HPr domain-containing protein from Geomicrobium: substitution trials on an antibody Fv

The binder covers a mixed patch on its target, the HPr domain-containing protein from unclassified Geomicrobium. Oily helix residues form the middle of the patch, with polar and charged residues from neighboring strands and loops around them. HPr proteins are best known as phosphate carriers in bacterial sugar uptake. Everything below, structures and outcomes alike, was computed: a structure prediction model's view of the interface stood in for any measurement of binding.

Target sequence: MREAQIITIQLDENQTIFELSHCLSRYKSEVFVKKRVGGALYDVNLKSVLGLINLQLKNDDVVTVYAVGHDSREAVEAAVDFLS

Starting Fv, heavy chain (HC) and light chain (LC): VH: DVQLQESGPSLVKPSQTLSLTCSVTGDSRTINAVSWIRKFPGNRLEYMGFVTNKRYTFYNPSLKSRISITRDTSKNQYYLDLNSVTTEDTATYYCANALPEYWGQGTLVTVSA VL: DIVLTQSPATLSVTPGNSVSLSCRASQSVGSVLHWYQQKSHESPRLLIKYSSQRVSGIPSRFSGSGSGTDFTLSINSVETEDFGMYFCQQNLNASITFGGGTKLEIK

In silico complex, binder last:
Amino acid sequence: MREAQIITIQLDENQTIFELSHCLSRYKSEVFVKKRVGGALYDVNLKSVLGLINLQLKNDDVVTVYAVGHDSREAVEAAVDFLS
Amino acid sequence: DVQLQESGPSLVKPSQTLSLTCSVTGDSRTINAVSWIRKFPGNRLEYMGFVTNKRYTFYNPSLKSRISITRDTSKNQYYLDLNSVTTEDTATYYCANALPEYWGQGTLVTVSA
Amino acid sequence: DIVLTQSPATLSVTPGNSVSLSCRASQSVGSVLHWYQQKSHESPRLLIKYSSQRVSGIPSRFSGSGSGTDFTLSINSVETEDFGMYFCQQNLNASITFGGGTKLEIK
């Protein structure tokens, strides 16, 4: 199954991408964020801390969060709750 | 285009601190963290750690008591310090971006009395 | 630590033939597994990220597959420039490890 939501990033100062990556480890679905910067599209697995660092998510970024797998709805909801 | 380059001594004595510099040139805006990786004789790779632009660090647990990775915000330079080296720390040392995707050329460091 | 075991350690192939390289993880890494090539006297080059996503500029003869614990890098019609070392790497959460490598050499 595939689920997707478009969101605007809103992270607290104390939140870390390590917490997001760890939180998502309980889901079997692969969870991604797509971010367009200029003409380039970046597509990063949210379970990858190094991938997330490379992406540079900032507040007010508009991104697509999506997941593929059996628990994709729950995984997307968890990621969106963390990121928005 | 961005370039990373390692510099530092090629020979270090046992018990000393190995200190390396990673210089980032070109379009450094794509570098949000610098990773250090080493390759031992026999082609084994070990991820050592990283530091981010916000000075958040991660260290490989096997090195945590000996390693420090830091950044000078004014110079676009990143530093690796590895304390109390032994001959087992002889390796080629690389700096790289976060994933890693862009790698420096590597610098061979020999630890020998 | 998540241990990545690559096999075979050495793979001899005649140019033009196809090969598959294996990487097995000691526990599931989902799809968070990447493949690197390192030729003699060069730095590693990222080929495939997240199991199957070929990096821009990498020839289409390279492909990756797998999830969980079993991963494969496939090279269709090996070219002479492909000989060298191949490494898998996982970076699930804050765990970051490399496989021991496979040497691809001319038969």
């Amino acid at each position: 199954m595939r689920e997707a939501q478009i969101i605007t990033i809103q992270l607290d100062e104390n939140q870390t991408i390590f917490e997001l990556s760890h939180c998502l480890s309980r889901y079997k679905s692969e969870v991604f964020v797509k971010k367009r910067v200029g003409g380039a599209l970046y597509d990063v697995n949210l379970k990858s801390v190094l991938g997330l660092i490379n992406l540079q998510l900032k507040n007010d970024d508009v991104v697509t969060v999506y997941a593929v797998g059996h628990d994709s709805r729950e995984a997307v909801e968890a990621a969106v709750d963390f990121l928005s | 285009d961005v370039q990373l380059q390692e510099s530092g001594p090629s020979l270090v004595k046992p018990s000393q601190t190995l200190s390396l510099t990673c210089s980032v040139t070109g379009d450094s805006r794509t570098i949000n963290a610098v990773s250090w990786i080493r390759k031992f004789p026999g082609n084994r790779l070990e991820y050592m750690g990283f530091v981010t632009n916000k000075r958040y660090t991660f260290y490989n647990p096997s090195l945590k008591s000996r390693i420090s990775i830091t950044r000078d915000t004014s110079k676009n330079q990143y530093y690796l310090d590895l304390n109390s080296v032994t001959t087992e720390d002889t390796a080629t040392y690389y700096c790289a971006n976060a994933l890693p995707e862009y790698w420096g050329q590597g610098t061979l460091v020999t630890v020998s009395a | 630590d998540i241990v990545l075991t690559q096999s075979p350690a050495t793979l001899s192939v005649t140019p033009g033939n196809s090969v598959s390289l294996s990487c097995r993880a000691s526990q599931s890494v989902g799809s968070v597994l990447h493949w690197y090539q390192q030729k003699s006297h060069e730095s590693p080059r990222l080929l495939i990220k997240y199991s199957s996503q070929r990096v821009s500029g990498i020839p289409s003869r390279f492909s990756g597959s797998g999830s969980g614990t079993d991963f494969t890098l496939s090279i269709n019609s090996v070219e002479t420039e492909d000989f060298g070392m191949y490494f898998c790497q996982q970076n699930l959460n804050a765990s970051i490890t490399f496989g021991g490598g496979t040497k691809l050499e001319i038969k």

Numbering runs sequentially along each chain. In the starting model, HC lay mostly over the target's helix residues F18, L50, I53 and N54, and reached Q56 in a loop. Its main contacts were N32 in CDR-H1, F50 and Y56 in CDR-H2, and A98 in CDR-H3. LC covered the target's strand residues E30, V44 and N45 and its loop residues K47 and S48, using S31 and V32 in CDR-L1, Y50 in CDR-L2, and N91 to I96 in CDR-L3. Both chains touched target L50.

Trial 1 was the substitution N32G in HC, in CDR-H1. No real change in binding was predicted, and the starting design remained the current lead. The N32 side chain had hydrogen-bonded to target Q56 and to the backbone of N54, while resting against I53 and Q56. G32 only grazed I53 and Q56. A new backbone-to-backbone hydrogen bond between LC N93 and target V49 may have made up for part of the loss.

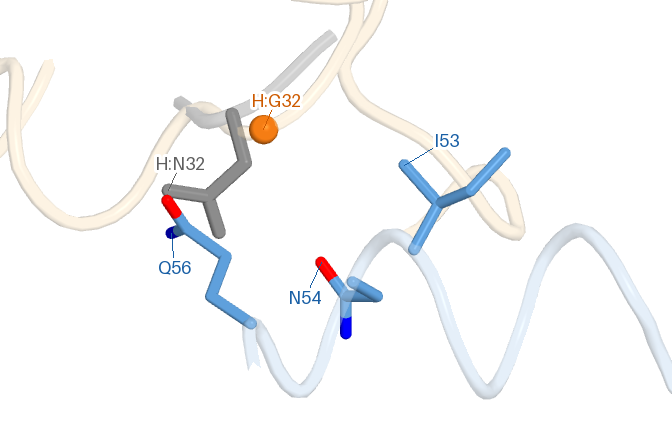
Close-up of HC N32G, with the old side chain in gray, the new one in orange and target residues I53, N54 and Q56 in blue. The close-ups each come from a single predicted structure, whose polar contacts are dashed; only those that persist from model to model count as bonds in the text.

Trial 2 was S31Y in LC, in CDR-L1. A large predicted loss followed, and the current lead was kept. S31 had hydrogen-bonded to target E30 through its backbone, and to E30 and N45 through its side chain. With Y31 the model could not settle on a reliable placement of the complex, so there were no new contacts to compare. Tyrosine is much larger than serine, and the likeliest reason is a lack of room.

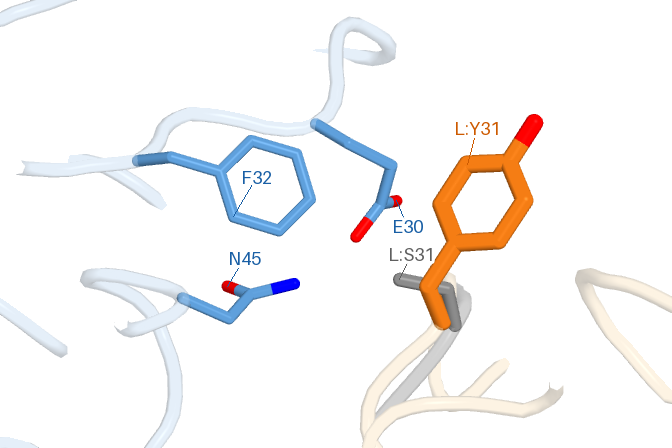
Close-up of LC S31Y, the variant laid onto the earlier design's pose, with target residues E30, F32 and N45.

Trial 3 was G30A in LC, next door in CDR-L1. It was predicted to impair binding, and the current lead stood. G30 had only brushed target E30, and the variant's pose was too uncertain to read. The contacts do not explain the loss. Alanine allows the backbone less freedom than glycine, which may have disturbed the loop.

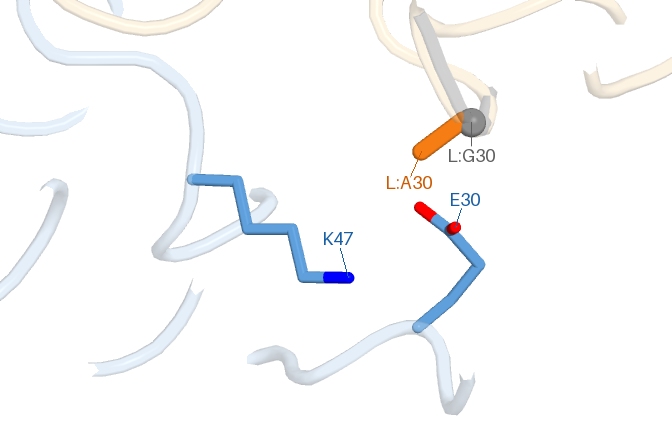
Close-up of LC G30A, the variant laid onto the earlier design's pose, with target residues E30 and K47.

Trial 4 was I96V in LC, at the end of CDR-L3. Binding was expected to stay about the same, and the substitution was not carried forward. I96 had lain against target L50, and the slightly smaller V96 just grazed it. LC Y50 also lost its contact with target S48, while LC N93 gained a backbone-to-backbone hydrogen bond with V49. Both side chains are nonpolar, which probably explains why the swap was tolerated.

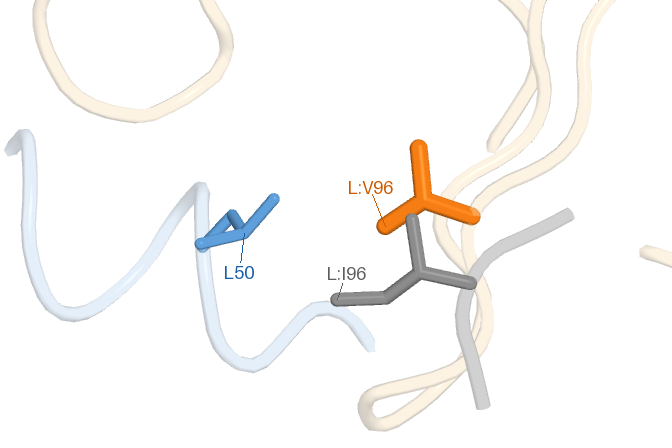
Close-up of LC I96V, with target residue L50.

Trial 5 was Y50F in LC, in CDR-L2. This substitution was predicted to improve binding, and it became the current lead. The ring lay against target V44, N45 and S48 both before and after. Y50 had shown no hydrogen bond to the target, so removing its hydroxyl may simply have spared a polar group from being buried without a partner. Elsewhere, LC N93 gained a backbone-to-backbone hydrogen bond with V49, and LC S31 no longer rested against E30.

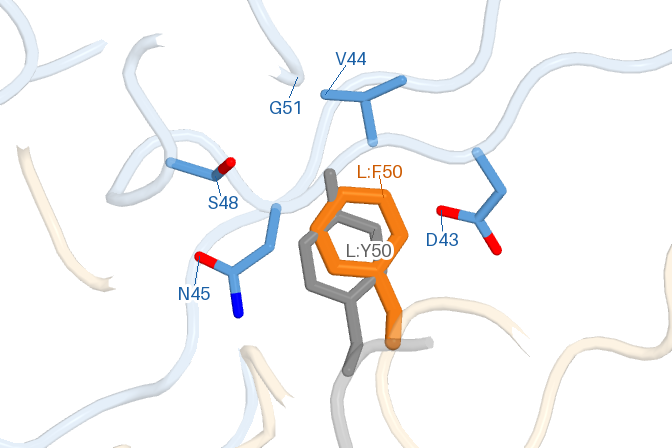
Close-up of LC Y50F, with target residues D43, V44, N45, S48 and G51.

Trial 6 was F50L in LC, at the position just changed. It was expected to hurt binding badly, and F50 stayed in the current lead. F50 had covered target V44, N45 and S48, whereas the L50 variant gave no dependable pose. Leucine is nonpolar too, so oiliness alone seems not to be enough here; the flat aromatic ring probably matters.

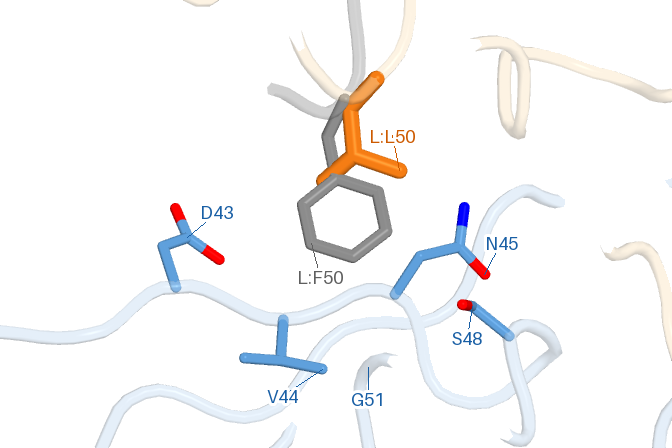
Close-up of LC F50L, with target residues D43, V44, N45, S48 and G51.

Trial 7 was L99M in HC, in CDR-H3. The prediction was essentially level, and the current lead was unchanged. L99 had grazed target L50, and M99 grazed L50 and N54. The two side chains are both nonpolar and similar in size, which fits the flat result.

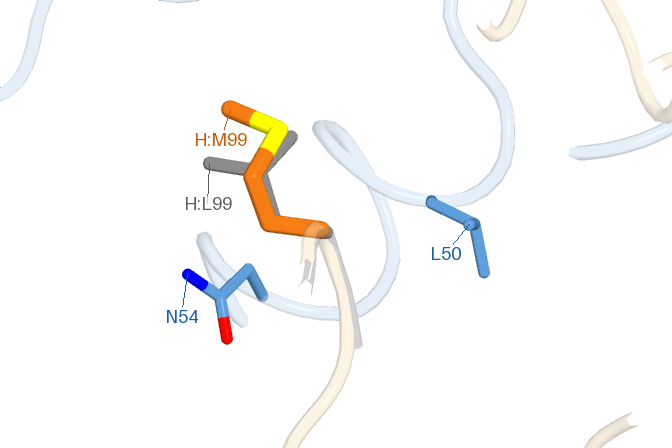
Close-up of HC L99M, with target residues L50 and N54.

Trial 8 was F50Y in HC, in CDR-H2. Little difference in binding was predicted, and F50 was retained. F50 had lain against target F18, L50 and I53; Y50 kept L50 and I53 but gave up F18. Elsewhere, HC N32 formed a hydrogen bond to Q56 and LC S31 came to rest against E30. Keeping an aromatic ring over the helix is a plausible reason the substitution was tolerated.

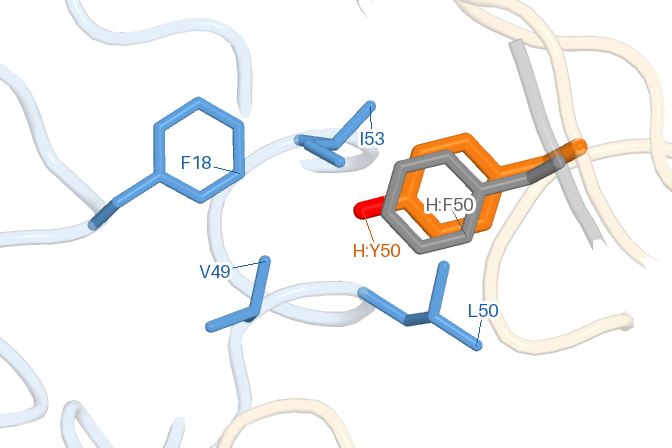
Close-up of HC F50Y, with target residues F18, V49, L50 and I53.

Trial 9 was F50D in HC, at the same position. Here the model foresaw a large loss, and the current lead was kept. F50 had faced the oily target residues F18, L50 and I53, and with D50 no trustworthy pose emerged. Aspartate is small and charged, so it probably makes a poor partner for a nonpolar surface.

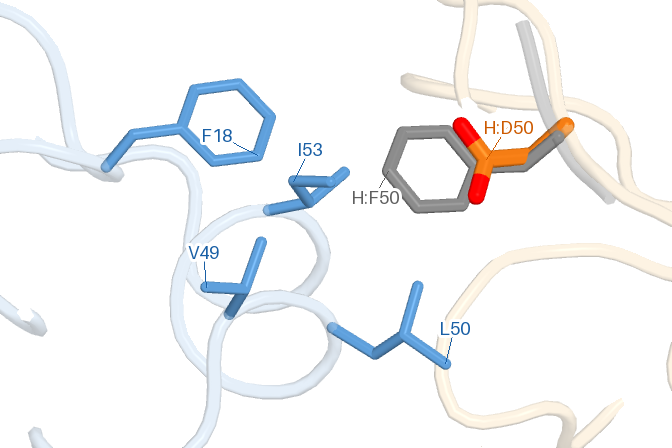
Close-up of HC F50D, the variant laid onto the earlier design's pose, with target residues F18, V49, L50 and I53.

Trial 10 was Q53H in LC, in CDR-L2. The result was a predicted loss, and Q53 stayed. The Q53 side chain had hydrogen-bonded to the backbone of target D43 and rested against that residue. H53 merely grazed D43, and HC A98 lost its contact with L50. The missing hydrogen bond is the likeliest reason.

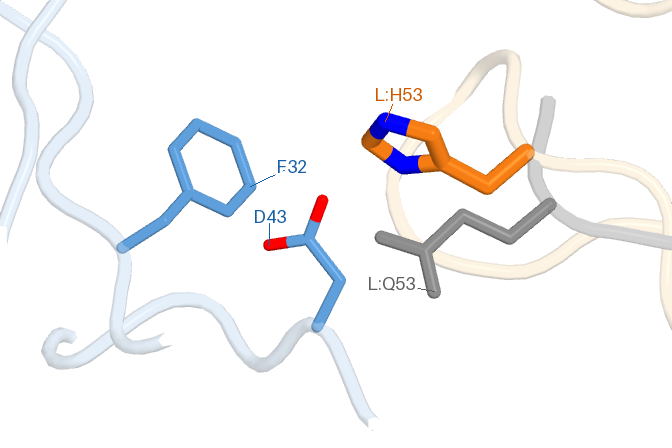
Close-up of LC Q53H, with target residues F32 and D43.

Trial 11 was S31H in LC, back in CDR-L1. Binding was predicted to be severely impaired, and the current lead did not change. S31 still hydrogen-bonded to target E30 through its backbone, and to E30 and N45 through its side chain. The H31 complex could not be placed with any certainty. Like tyrosine, histidine is bulkier than serine, so crowding again seems likely.

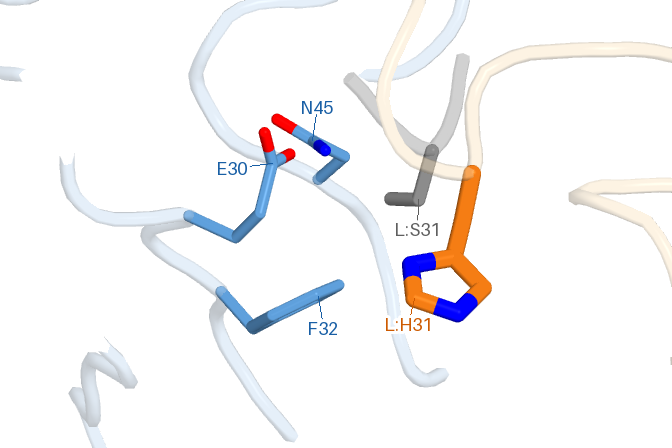
Close-up of LC S31H, with target residues E30, F32 and N45.

Trial 12 was Y56H in HC, in CDR-H2. It was predicted to make next to no difference, and the current lead stayed in place. Y56 had rested against target F18, while H56 held no lasting contact with the target. That contact with F18 therefore appears to contribute little.

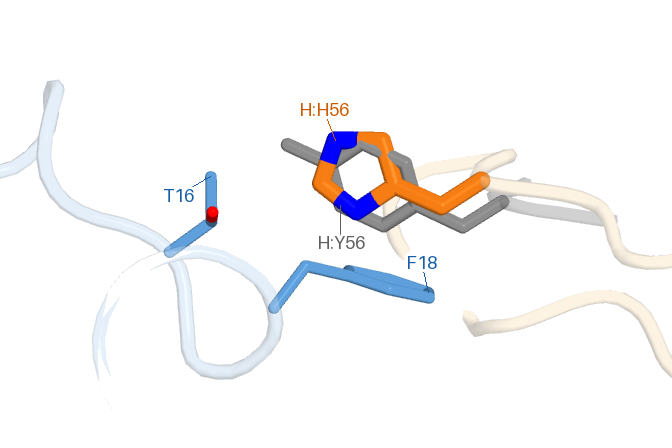
Close-up of HC Y56H, with target residues T16 and F18.

Trial 13 was N91V in LC, in CDR-L3. A steep loss was predicted, and N91 was kept. Its side chain had hydrogen-bonded to target S48 and lain against L50. With V91 the model offered no firm pose. Valine's side chain cannot form hydrogen bonds, which probably left S48 without its partner.

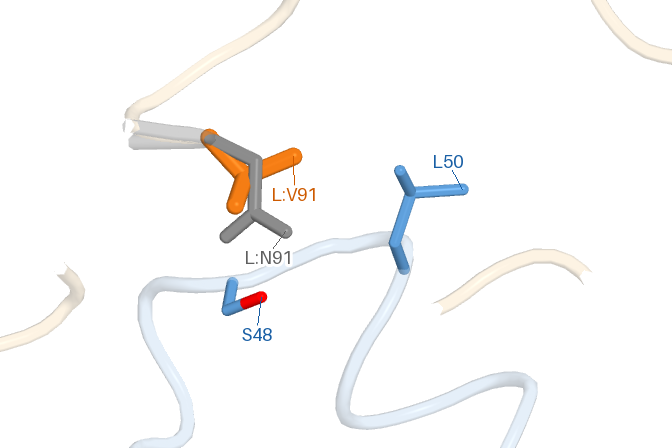
Close-up of LC N91V, the variant laid onto the earlier design's pose, with target residues S48 and L50.

Trial 14 was S31R in LC, the third replacement tried at this position. It was expected to hurt binding greatly, and S31 remained. The serine's hydrogen bonds to target E30 and N45 were the contacts at stake, and the R31 variant yielded no reliable pose. Arginine's positive charge might have been expected to suit the negative E30, but its size probably outweighed that.

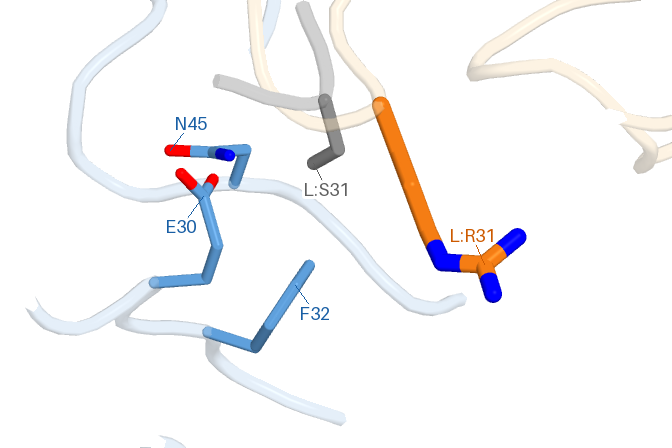
Close-up of LC S31R, with target residues E30, F32 and N45.

Trial 15 was L99Y in HC, in CDR-H3. The substitution was predicted to impair binding, and the current lead was retained. L99 had grazed target L50, while Y99 lay against G51 and N54. HC N32 gained a hydrogen bond to Q56, HC T52 a contact with I53, and LC S31 one with E30. In exchange, the backbone hydrogen bond from HC R29 to Q56 was lost, as were the contacts of HC A98 with I53 and LC Q53 with D43. The larger tyrosine may have pushed neighboring contacts out of place.

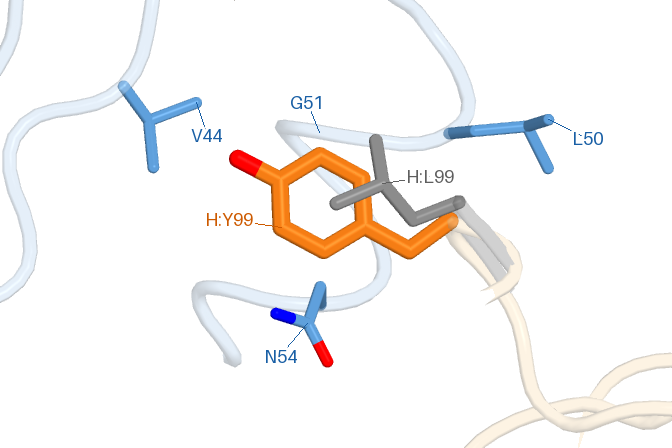
Close-up of HC L99Y, with target residues V44, L50, G51 and N54.

Trial 16 was N91D in LC, in CDR-L3. A predicted gain made it the current lead. D91 kept the side chain's hydrogen bond to target S48 and its contact with L50, then added a hydrogen bond to the backbone of L50 and a contact with S48. HC L99 now rested against L50 and LC V32 against K47, though LC N93 lost its backbone hydrogen bond with V49. The extra hydrogen bond from D91 is a likely contributor.

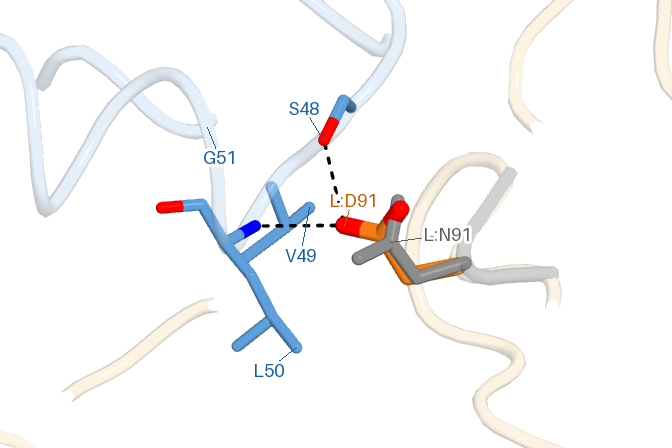
Close-up of LC N91D, with target residues S48, V49, L50 and G51.

Trial 17 was A98V in HC, in CDR-H3. Predicted binding was nearly identical, so A98 stayed. A98 had rested against target L50 and I53, with a backbone hydrogen bond to N54. V98 kept both contacts and added one with N54, but lost that hydrogen bond. The larger side chain's extra contact may have offset the loss.

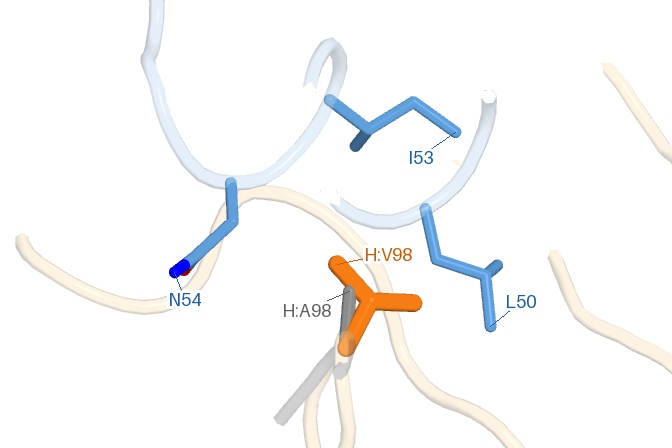
Close-up of HC A98V, with target residues L50, I53 and N54.

Trial 18 was A33G in HC, in CDR-H1. It was predicted to improve binding and became the current lead. Position 33 grazed target I53 before and after, so its own contacts do not explain the gain. The difference appeared at HC L99, which now rested against G51 and made a backbone hydrogen bond to N54. The smaller glycine may have given the nearby loops room to settle.

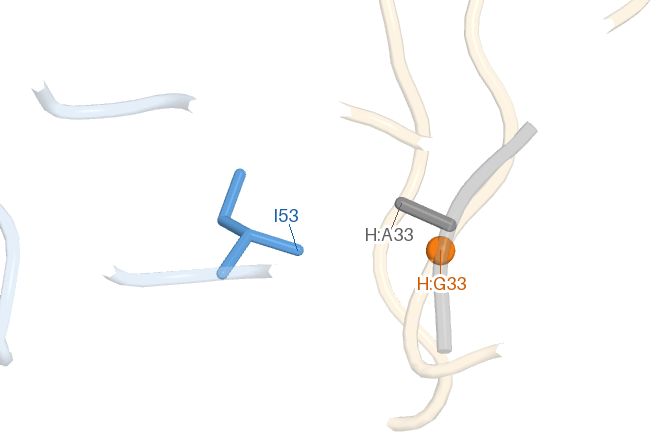
Close-up of HC A33G, with target residue I53.

The overall best design is thus the starting Fv with LC Y50F/N91D and HC A33G, and it carries a large predicted gain over the start.

Best design, HC and LC: VH: DVQLQESGPSLVKPSQTLSLTCSVTGDSRTINGVSWIRKFPGNRLEYMGFVTNKRYTFYNPSLKSRISITRDTSKNQYYLDLNSVTTEDTATYYCANALPEYWGQGTLVTVSA VL: DIVLTQSPATLSVTPGNSVSLSCRASQSVGSVLHWYQQKSHESPRLLIKFSSQRVSGIPSRFSGSGSGTDFTLSINSVETEDFGMYFCQQDLNASITFGGGTKLEIK

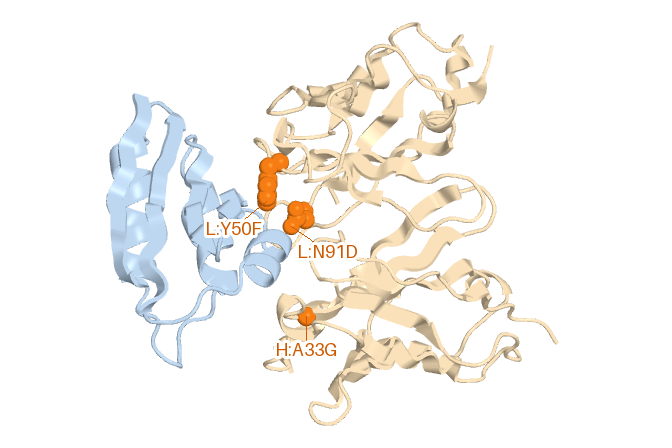
The whole final complex, with the target in pale blue, the binder in pale orange and the side chains that differ from the start as orange spheres.

For this target, the predictions favor a binder that lays nonpolar side chains over the helix and meets the strands and loop with small or polar ones. HC position 50, facing F18, L50 and I53, wants an aromatic ring: phenylalanine and tyrosine scored alike, while aspartate is best avoided. LC position 50, against V44, N45 and S48, also wants a ring, with phenylalanine preferred to tyrosine and leucine a poor substitute.

LC position 91 needs a side chain that can hydrogen-bond to S48; aspartate was favored over asparagine, and valine should be avoided. LC position 31, beside E30 and N45, favors the small serine over tyrosine, histidine or arginine. Next to it, glycine was preferred to alanine at position 30, for reasons that remain unclear. Glutamine at LC position 53 suits the backbone of D43 better than histidine.

HC position 99 accepts leucine or methionine, but tyrosine was disfavored. Glycine at HC position 33 was preferred to alanine, perhaps through its effect on neighboring loops. The single replacements tried at HC positions 32, 56 and 98 and at LC position 96 changed little, so these sites look more forgiving, though each was tested only once and in one version of the design.